Engineer: How does an antibody grip a surface that mixes oily side chains with positively charged lysines? The target is the H15 domain of histone H1 from Euphorbia esula.

Its sequence is: SHPSFFEMISDAISTLKERTGSSQYAINKFVEDKHKQLPSNFRKLLLFHLKKLVASGKLVKVKNSFKLPS

The starting Fv is: VH: QVQLVESGGGVVRPGRSLRLSCAASGFTFSSYDMNWVRQAPGKGLEWVAYIEYDGSYKYYRDSVKGRFTISRDDSKNTLYLQMNSLRTEDTAVYYCAREPSLDHPGDWGSYAFDVWGLGTTVTVSS VL: DIVMTQSPLSLSVTPGEPASISCRSSQSDLDDDLDIFVDWYLQKPGHSPQLLIYLASNRASGVPDRFSGSGSGTEYTLKISRVEAEDVGVYYCMQQLYLPPTFGQGTKLEIK

Modelled complex:
Amino acid sequence: SHPSFFEMISDAISTLKERTGSSQYAINKFVEDKHKQLPSNFRKLLLFHLKKLVASGKLVKVKNSFKLPS
Amino acid sequence: QVQLVESGGGVVRPGRSLRLSCAASGFTFSSYDMNWVRQAPGKGLEWVAYIEYDGSYKYYRDSVKGRFTISRDDSKNTLYLQMNSLRTEDTAVYYCAREPSLDHPGDWGSYAFDVWGLGTTVTVSS
Amino acid sequence: DIVMTQSPLSLSVTPGEPASISCRSSQSDLDDDLDIFVDWYLQKPGHSPQLLIYLASNRASGVPDRFSGSGSGTEYTLKISRVEAEDVGVYYCMQQLYLPPTFGQGTKLEIK
Repeated sequence: SHPSFFEMISDAISTLKERTGSSQYAINKFVEDKHKQLPSNFRKLLLFHLKKLVASGKLVKVKNSFKLPS
Repeated sequence: QVQLVESGGGVVRPGRSLRLSCAASGFTFSSYDMNWVRQAPGKGLEWVAYIEYDGSYKYYRDSVKGRFTISRDDSKNTLYLQMNSLRTEDTAVYYCAREPSLDHPGDWGSYAFDVWGLGTTVTVSS
Repeated sequence: DIVMTQSPLSLSVTPGEPASISCRSSQSDLDDDLDIFVDWYLQKPGHSPQLLIYLASNRASGVPDRFSGSGSGTEYTLKISRVEAEDVGVYYCMQQLYLPPTFGQGTKLEIK
């Protein structure tokens, strides 16, 4: 099992605290460093879920970076 | 065994109401987002509505918005679709389908509509 | 709404031969990244739909390895390496990235 994608992504963004948000690469690396049991297709899963969270309004995309909504 | 079973379909005149139920078993119902998908006779699949695992968010296709209400009762492991002001174009087999939630812990697996119900038939005719 | 366009809409296949079904999505004006990540479903005659492929290329549990999915951007393909009698039915691609989720028109597969 795993934490929700929203939790993993929120944790990454909140911890990285980058001024303009966190890139897909930065989020992916953060989650890979923190979780040792990720499936081989995790990078694809992460991208899909980032895009779906933006589409549903739970995440905000600014250029190539992602932020939590205000 | 993971299973979804719809009920509540029937034949009604336009303008009337029906309430569909979808009974879930074999899995933790409160961990999944739920969807209704319909299929008119001889036609393809059409998404209708979804509700998040905790009921906090609901979304409807434009043609049913304001007439249909999706809801869930986790104590009964049951998803509902209240269909008011029914029209002939609502005639279809209605399926419920589960999907893993973005906001709930889960297992690695299929991130799509991975379990579908058996369907219940709604016929709206004069 | 994202329009999913399947081709062909029907095909008739000799048992043991391959089959290929394509699916193309319209583009969103709001997203520079074109990937749509289609899922594939099979609806056998008289049955509810069942998931075959999710996120373009991942087989769902219990799906035989003669089914494969590929593609990126707005164009995706489902392939069956050797069609069997049990594969008859209607195949649908679907996107669930953007609301509302949308299905292709369906591709009816029959045995010659």

Analyst: Every structure and effect on binding here is computed, not measured. HC and LC mark the antibody's heavy and light chains, each numbered sequentially; other residues are the target's.

Engineer: The first round combines HC Ser30→Lys, HC Pro105→Gly and HC Trp108→Arg. What happens?

Analyst: The starting design cannot be placed reliably on the target, so the old contacts are unknown. The predicted effect is probably negative. Placement stays uncertain, and no single replacement can be blamed.

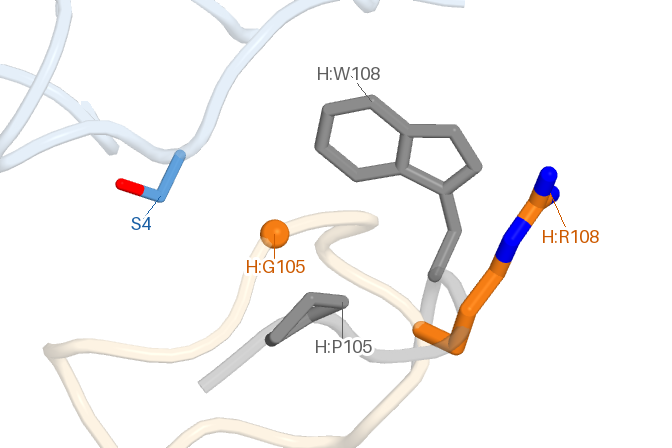
HC Trp108→Arg and HC Pro105→Gly, with old side chains in gray overlaid on the new pose, new ones in orange and target Ser4 in blue. Dashes in these pictures mark polar contacts in a single prediction; the text follows the consensus of the predictions, so the two can differ.

Engineer: What about HC Trp108→Thr alone, in CDR-H3?

Analyst: The tryptophan's partners are unknown, and the replacement is predicted to weaken binding, with some doubt. No dependable pose emerges to explain why.

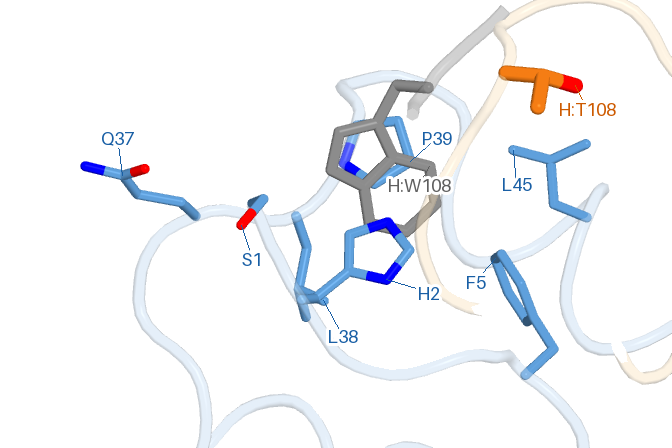
HC Trp108→Thr with target His2, Phe5, Leu38, Pro39 and Leu45.

Engineer: And HC Asp103→Val, in the same loop?

Analyst: The aspartate has no assignable contacts either. Valine is predicted to be probably deleterious. It removes a charge, but the geometry is too uncertain to supply a reason.

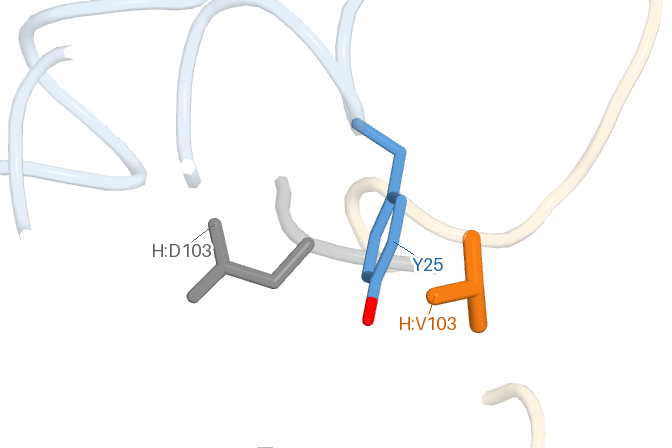
HC Asp103→Val, overlaid on the new pose, with target Tyr25.

Engineer: Next come HC Asp107→Thr, LC Phe37→Leu and LC Leu55→Asn together.

Analyst: These sit in CDR-H3, CDR-L1 and CDR-L2, with undefined partners. The combination is predicted to impair binding. The pose remains unsettled and the effects cannot be separated, so the start is still the working design.

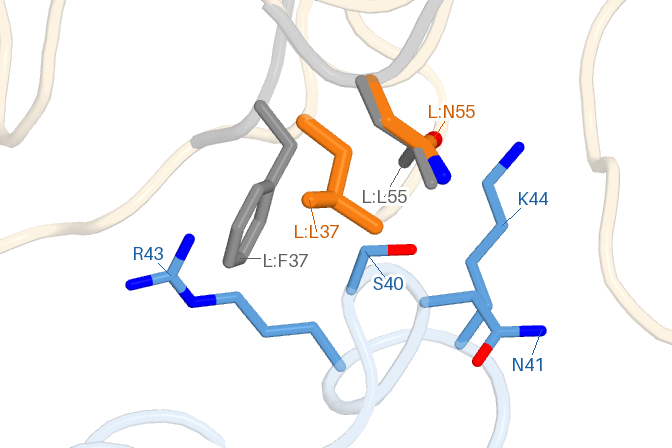
LC Phe37→Leu and LC Leu55→Asn, overlaid, with target Ser40, Asn41, Arg43 and Lys44.

Engineer: How does HC Trp108→Val fare?

Analyst: Against the same unplaced tryptophan, the predicted effect is positive, and valine is carried forward. It makes no consistent contact with the target, so its own contacts do not explain the gain.

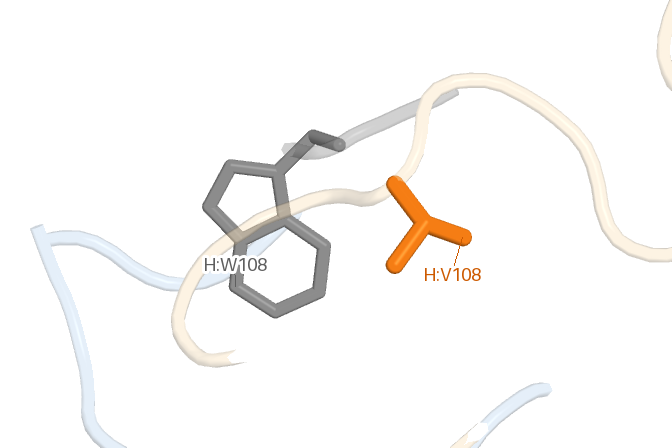
HC Trp108→Val, overlaid, with no target residue near enough to draw.

Engineer: What does LC Ala56→Gly do?

Analyst: This CDR-L2 alanine only grazes Lys44. The replacement is predicted to be neutral, and alanine stays. Glycine has no lasting contact. Elsewhere, LC Asp31 loses salt bridges to Lys51 and Lys61 while HC Tyr57 settles against Lys58, so gains and losses may cancel.

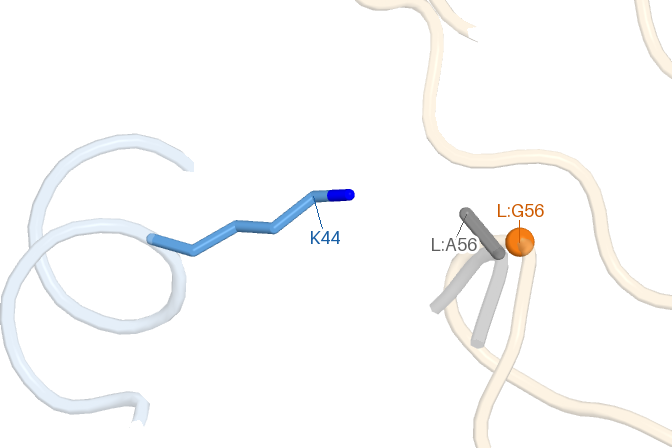
LC Ala56→Gly with target Lys44.

Engineer: And HC Asp103→Tyr?

Analyst: The aspartate just brushes Ser4. Tyrosine is predicted to strengthen binding and joins the working design. It rests against Phe6 and Lys58, suggesting that a ring suits the aromatic neighbor and the lysine's hydrocarbon stem. The valine tried earlier, in a different background, may have lacked the reach.

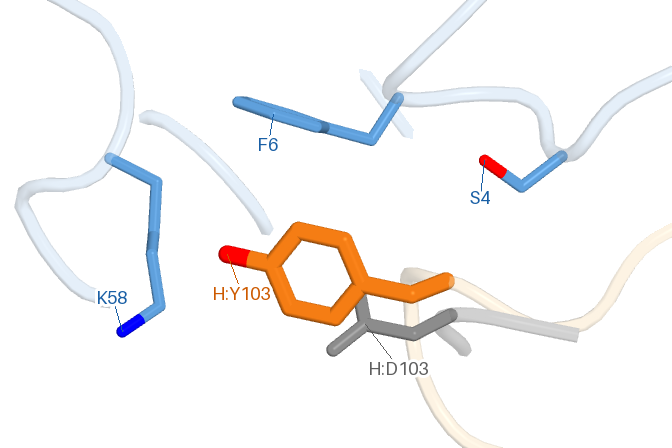
HC Asp103→Tyr with target Ser4, Phe6 and Lys58.

Engineer: With that tyrosine present, what about HC Val108→Trp?

Analyst: Valine still has no regular partner. The replacement is predicted to be deleterious, so valine remains. Yet tryptophan hydrogen-bonds to His2 and lies against Phe5, Leu38, Pro39, Phe42 and Leu45. HC Gly106 loses its backbone hydrogen bond to His2, which may offset that packing, though the contacts give no firm explanation.

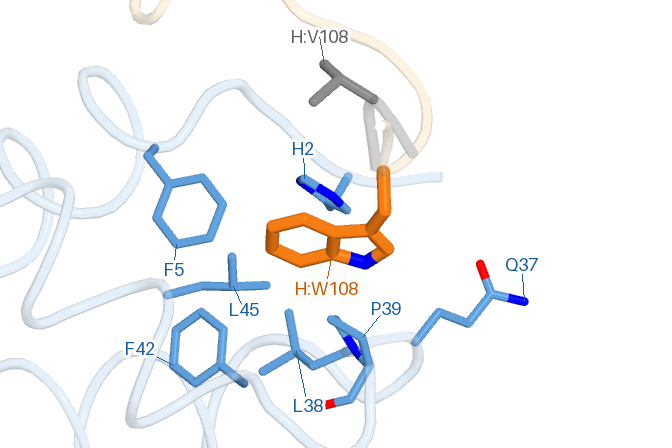
HC Val108→Trp with target His2, Phe5, Leu38, Pro39, Phe42 and Leu45.

Engineer: The next round combines HC Tyr103→Phe, HC Val108→Trp and LC Ser57→Asp.

Analyst: Beforehand, the tyrosine touches Phe6 and Lys58, the valine holds nothing steadily, and the CDR-L2 serine hydrogen-bonds to Lys44. The set is predicted to improve binding greatly, and all three are kept.

HC Phe103 contacts Leu53 as well as Phe6 and Lys58. HC Trp108 covers His2 and the same hydrophobic patch as before, while LC Asp57 forms a salt bridge with Lys44. HC Leu102 also gains a backbone hydrogen bond to Phe6. Since tryptophan alone is unfavorable, losing the hydroxyl, adding the charge or both may let the interface accommodate it. No single replacement can take the credit.

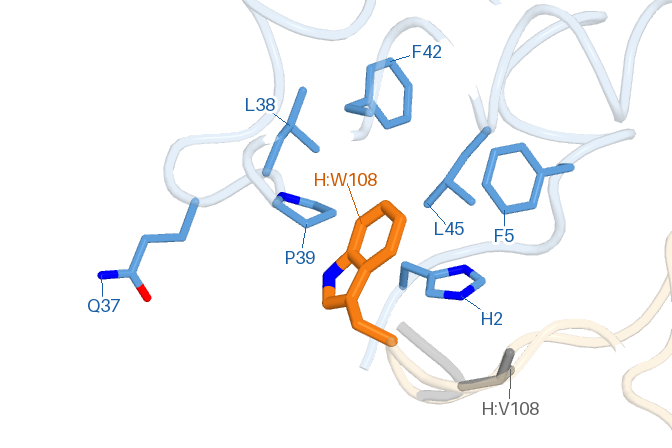
HC Val108→Trp, overlaid, with target His2, Phe5, Leu38, Pro39, Phe42 and Leu45.

Engineer: What follows from LC Leu55→Glu?

Analyst: The leucine leans on Phe48. The predicted effect is strongly negative, and leucine stays. The antibody can no longer be placed with confidence, plausibly because burying a carboxylate against a nonpolar ring is costly, even on a lysine-rich target.

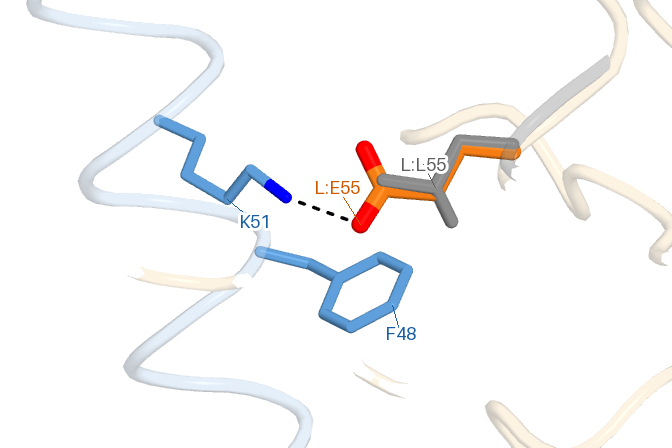
LC Leu55→Glu, overlaid, with target Phe48 and Lys51.

Engineer: And LC Leu97→Tyr, in CDR-L3?

Analyst: This leucine nestles among Phe48, Lys51 and Lys52. Tyrosine is predicted to weaken binding sharply and is dropped. No reliable pose remains; perhaps the larger, rigid ring does not fit that space.

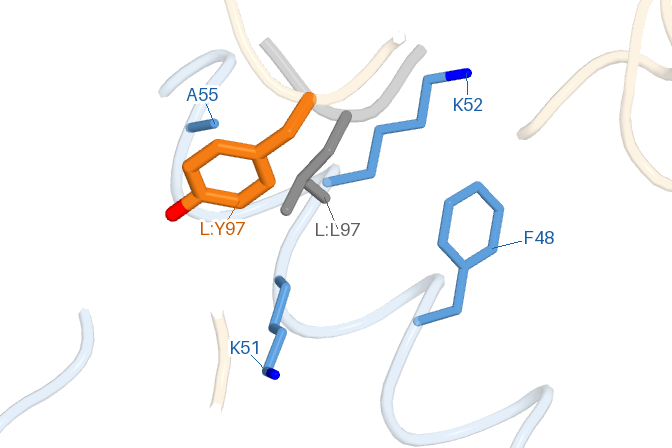
LC Leu97→Tyr with target Phe48, Lys51, Lys52 and Ala55.

Engineer: How about LC Asn58→Ser, in CDR-L2?

Analyst: The asparagine hydrogen-bonds to Asn41. Serine is predicted to be beneficial and enters the working design. It keeps that bond, while LC Tyr54 gains one to Asn41, LC Leu55 reaches Leu45, and HC Leu102 adds a backbone bond to Phe5. The shorter side chain may let the surfaces sit closer.

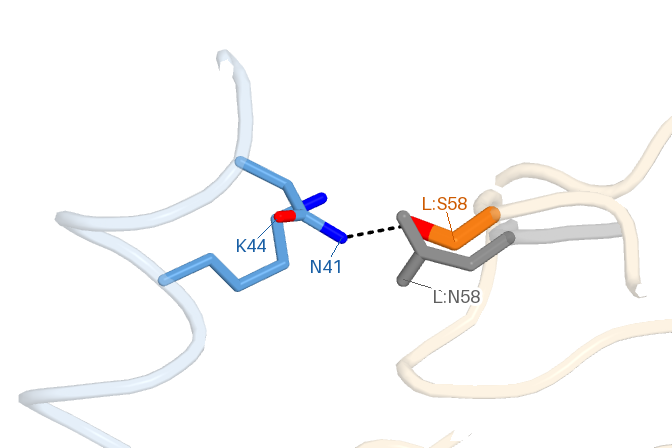
LC Asn58→Ser with target Asn41 and Lys44.

Engineer: What does LC Tyr98→Trp bring?

Analyst: This CDR-L3 tyrosine touches Ala55. The predicted effect is slightly negative, so tyrosine is retained. Tryptophan still meets Ala55, but contacts around Lys51 rearrange and LC Gln96 loses its backbone hydrogen bond to Lys52. The extra bulk may nudge its neighbors.

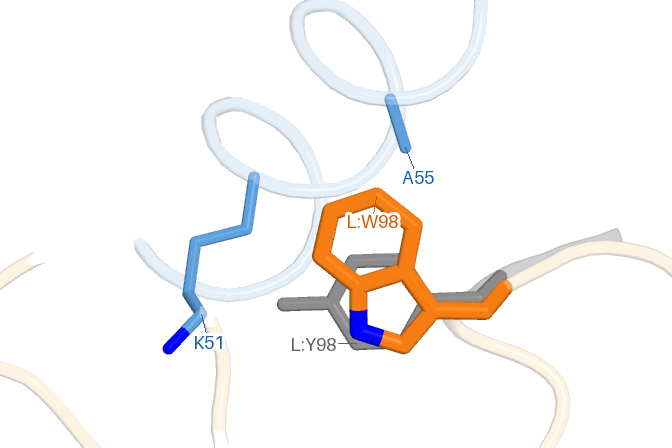
LC Tyr98→Trp with target Lys51 and Ala55.

Engineer: And HC Pro105→Gly by itself?

Analyst: The proline only skims His2, Pro3 and Ser4. Glycine is predicted to impair binding and is not kept. It skims the same residues, but HC Leu102 trades its backbone bond with Phe5 for one with Ser4 and leaves Leu53. Proline's stiffness probably helps shape the loop.

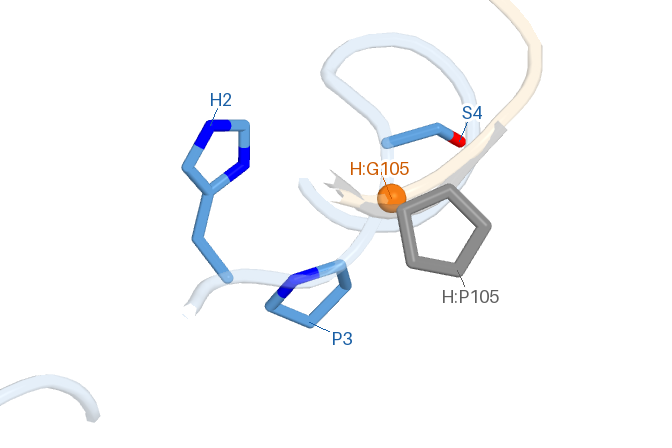
HC Pro105→Gly with target His2, Pro3 and Ser4.

Engineer: What about HC Trp108→Gln?

Analyst: The tryptophan spans His2, Phe5, Leu38, Pro39, Phe42 and Leu45. Glutamine is predicted to be highly deleterious, so tryptophan stays. The new side chain finds no stable partner, and HC Leu102 loses its backbone bonds to Phe5 and Phe6. Nonpolar character seems to matter here, although the earlier rounds suggest that the choice between valine and tryptophan depends on the surrounding sequence.

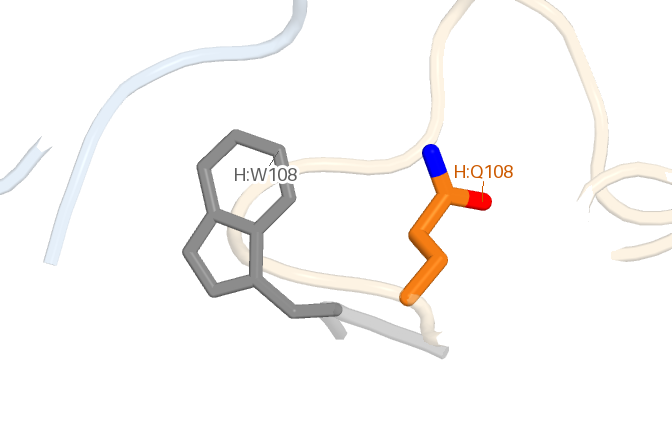
HC Trp108→Gln, overlaid, with no target residue near enough to draw.

Engineer: Which design comes out best overall?

Analyst: The one carrying HC Asp103→Phe, LC Ser57→Asp and LC Asn58→Ser, with HC Trp108 as at the start. Together these are predicted to strengthen binding greatly over the starting design, with a confidently modelled interface.

Its sequence is: VH: QVQLVESGGGVVRPGRSLRLSCAASGFTFSSYDMNWVRQAPGKGLEWVAYIEYDGSYKYYRDSVKGRFTISRDDSKNTLYLQMNSLRTEDTAVYYCAREPSLFHPGDWGSYAFDVWGLGTTVTVSS VL: DIVMTQSPLSLSVTPGEPASISCRSSQSDLDDDLDIFVDWYLQKPGHSPQLLIYLADSRASGVPDRFSGSGSGTEYTLKISRVEAEDVGVYYCMQQLYLPPTFGQGTKLEIK

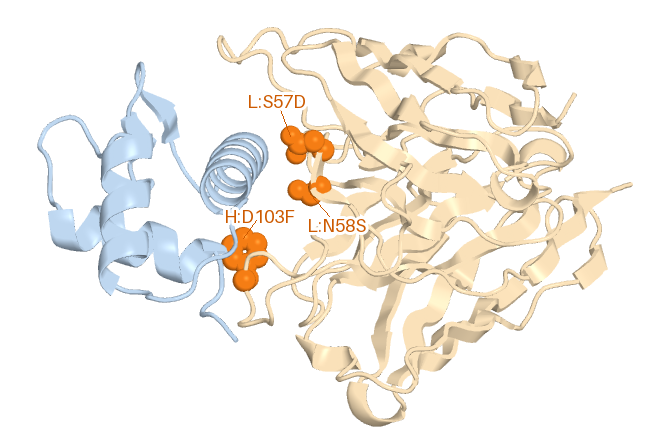
The final complex, with the target pale blue, the antibody pale orange and side chains that differ from the start as orange spheres.

Engineer: So what does this target want from a binder?

Analyst: The predictions favor a hydrophobic CDR-H3, with HC Phe103 against Phe6, Leu53 and Lys58 and, in this combination, HC Trp108 across the patch around Phe5 and Phe42. HC Pro105 appears to support the loop, whose backbone bonds to the target's N-terminal segment.

They also favor leucines at LC positions 55 and 97 against Phe48, a small hydrogen-bonding residue at LC position 58 for Asn41, and acids that meet lysines directly: LC Asp57 with Lys44, LC Asp31 and LC Asp33 with Lys51, and HC Glu99 with Lys52.

They disfavor an acid at LC position 55, a bulky ring at LC position 97, glycine at HC position 105, polar residues at HC position 108 and, mildly, a larger ring at LC position 98.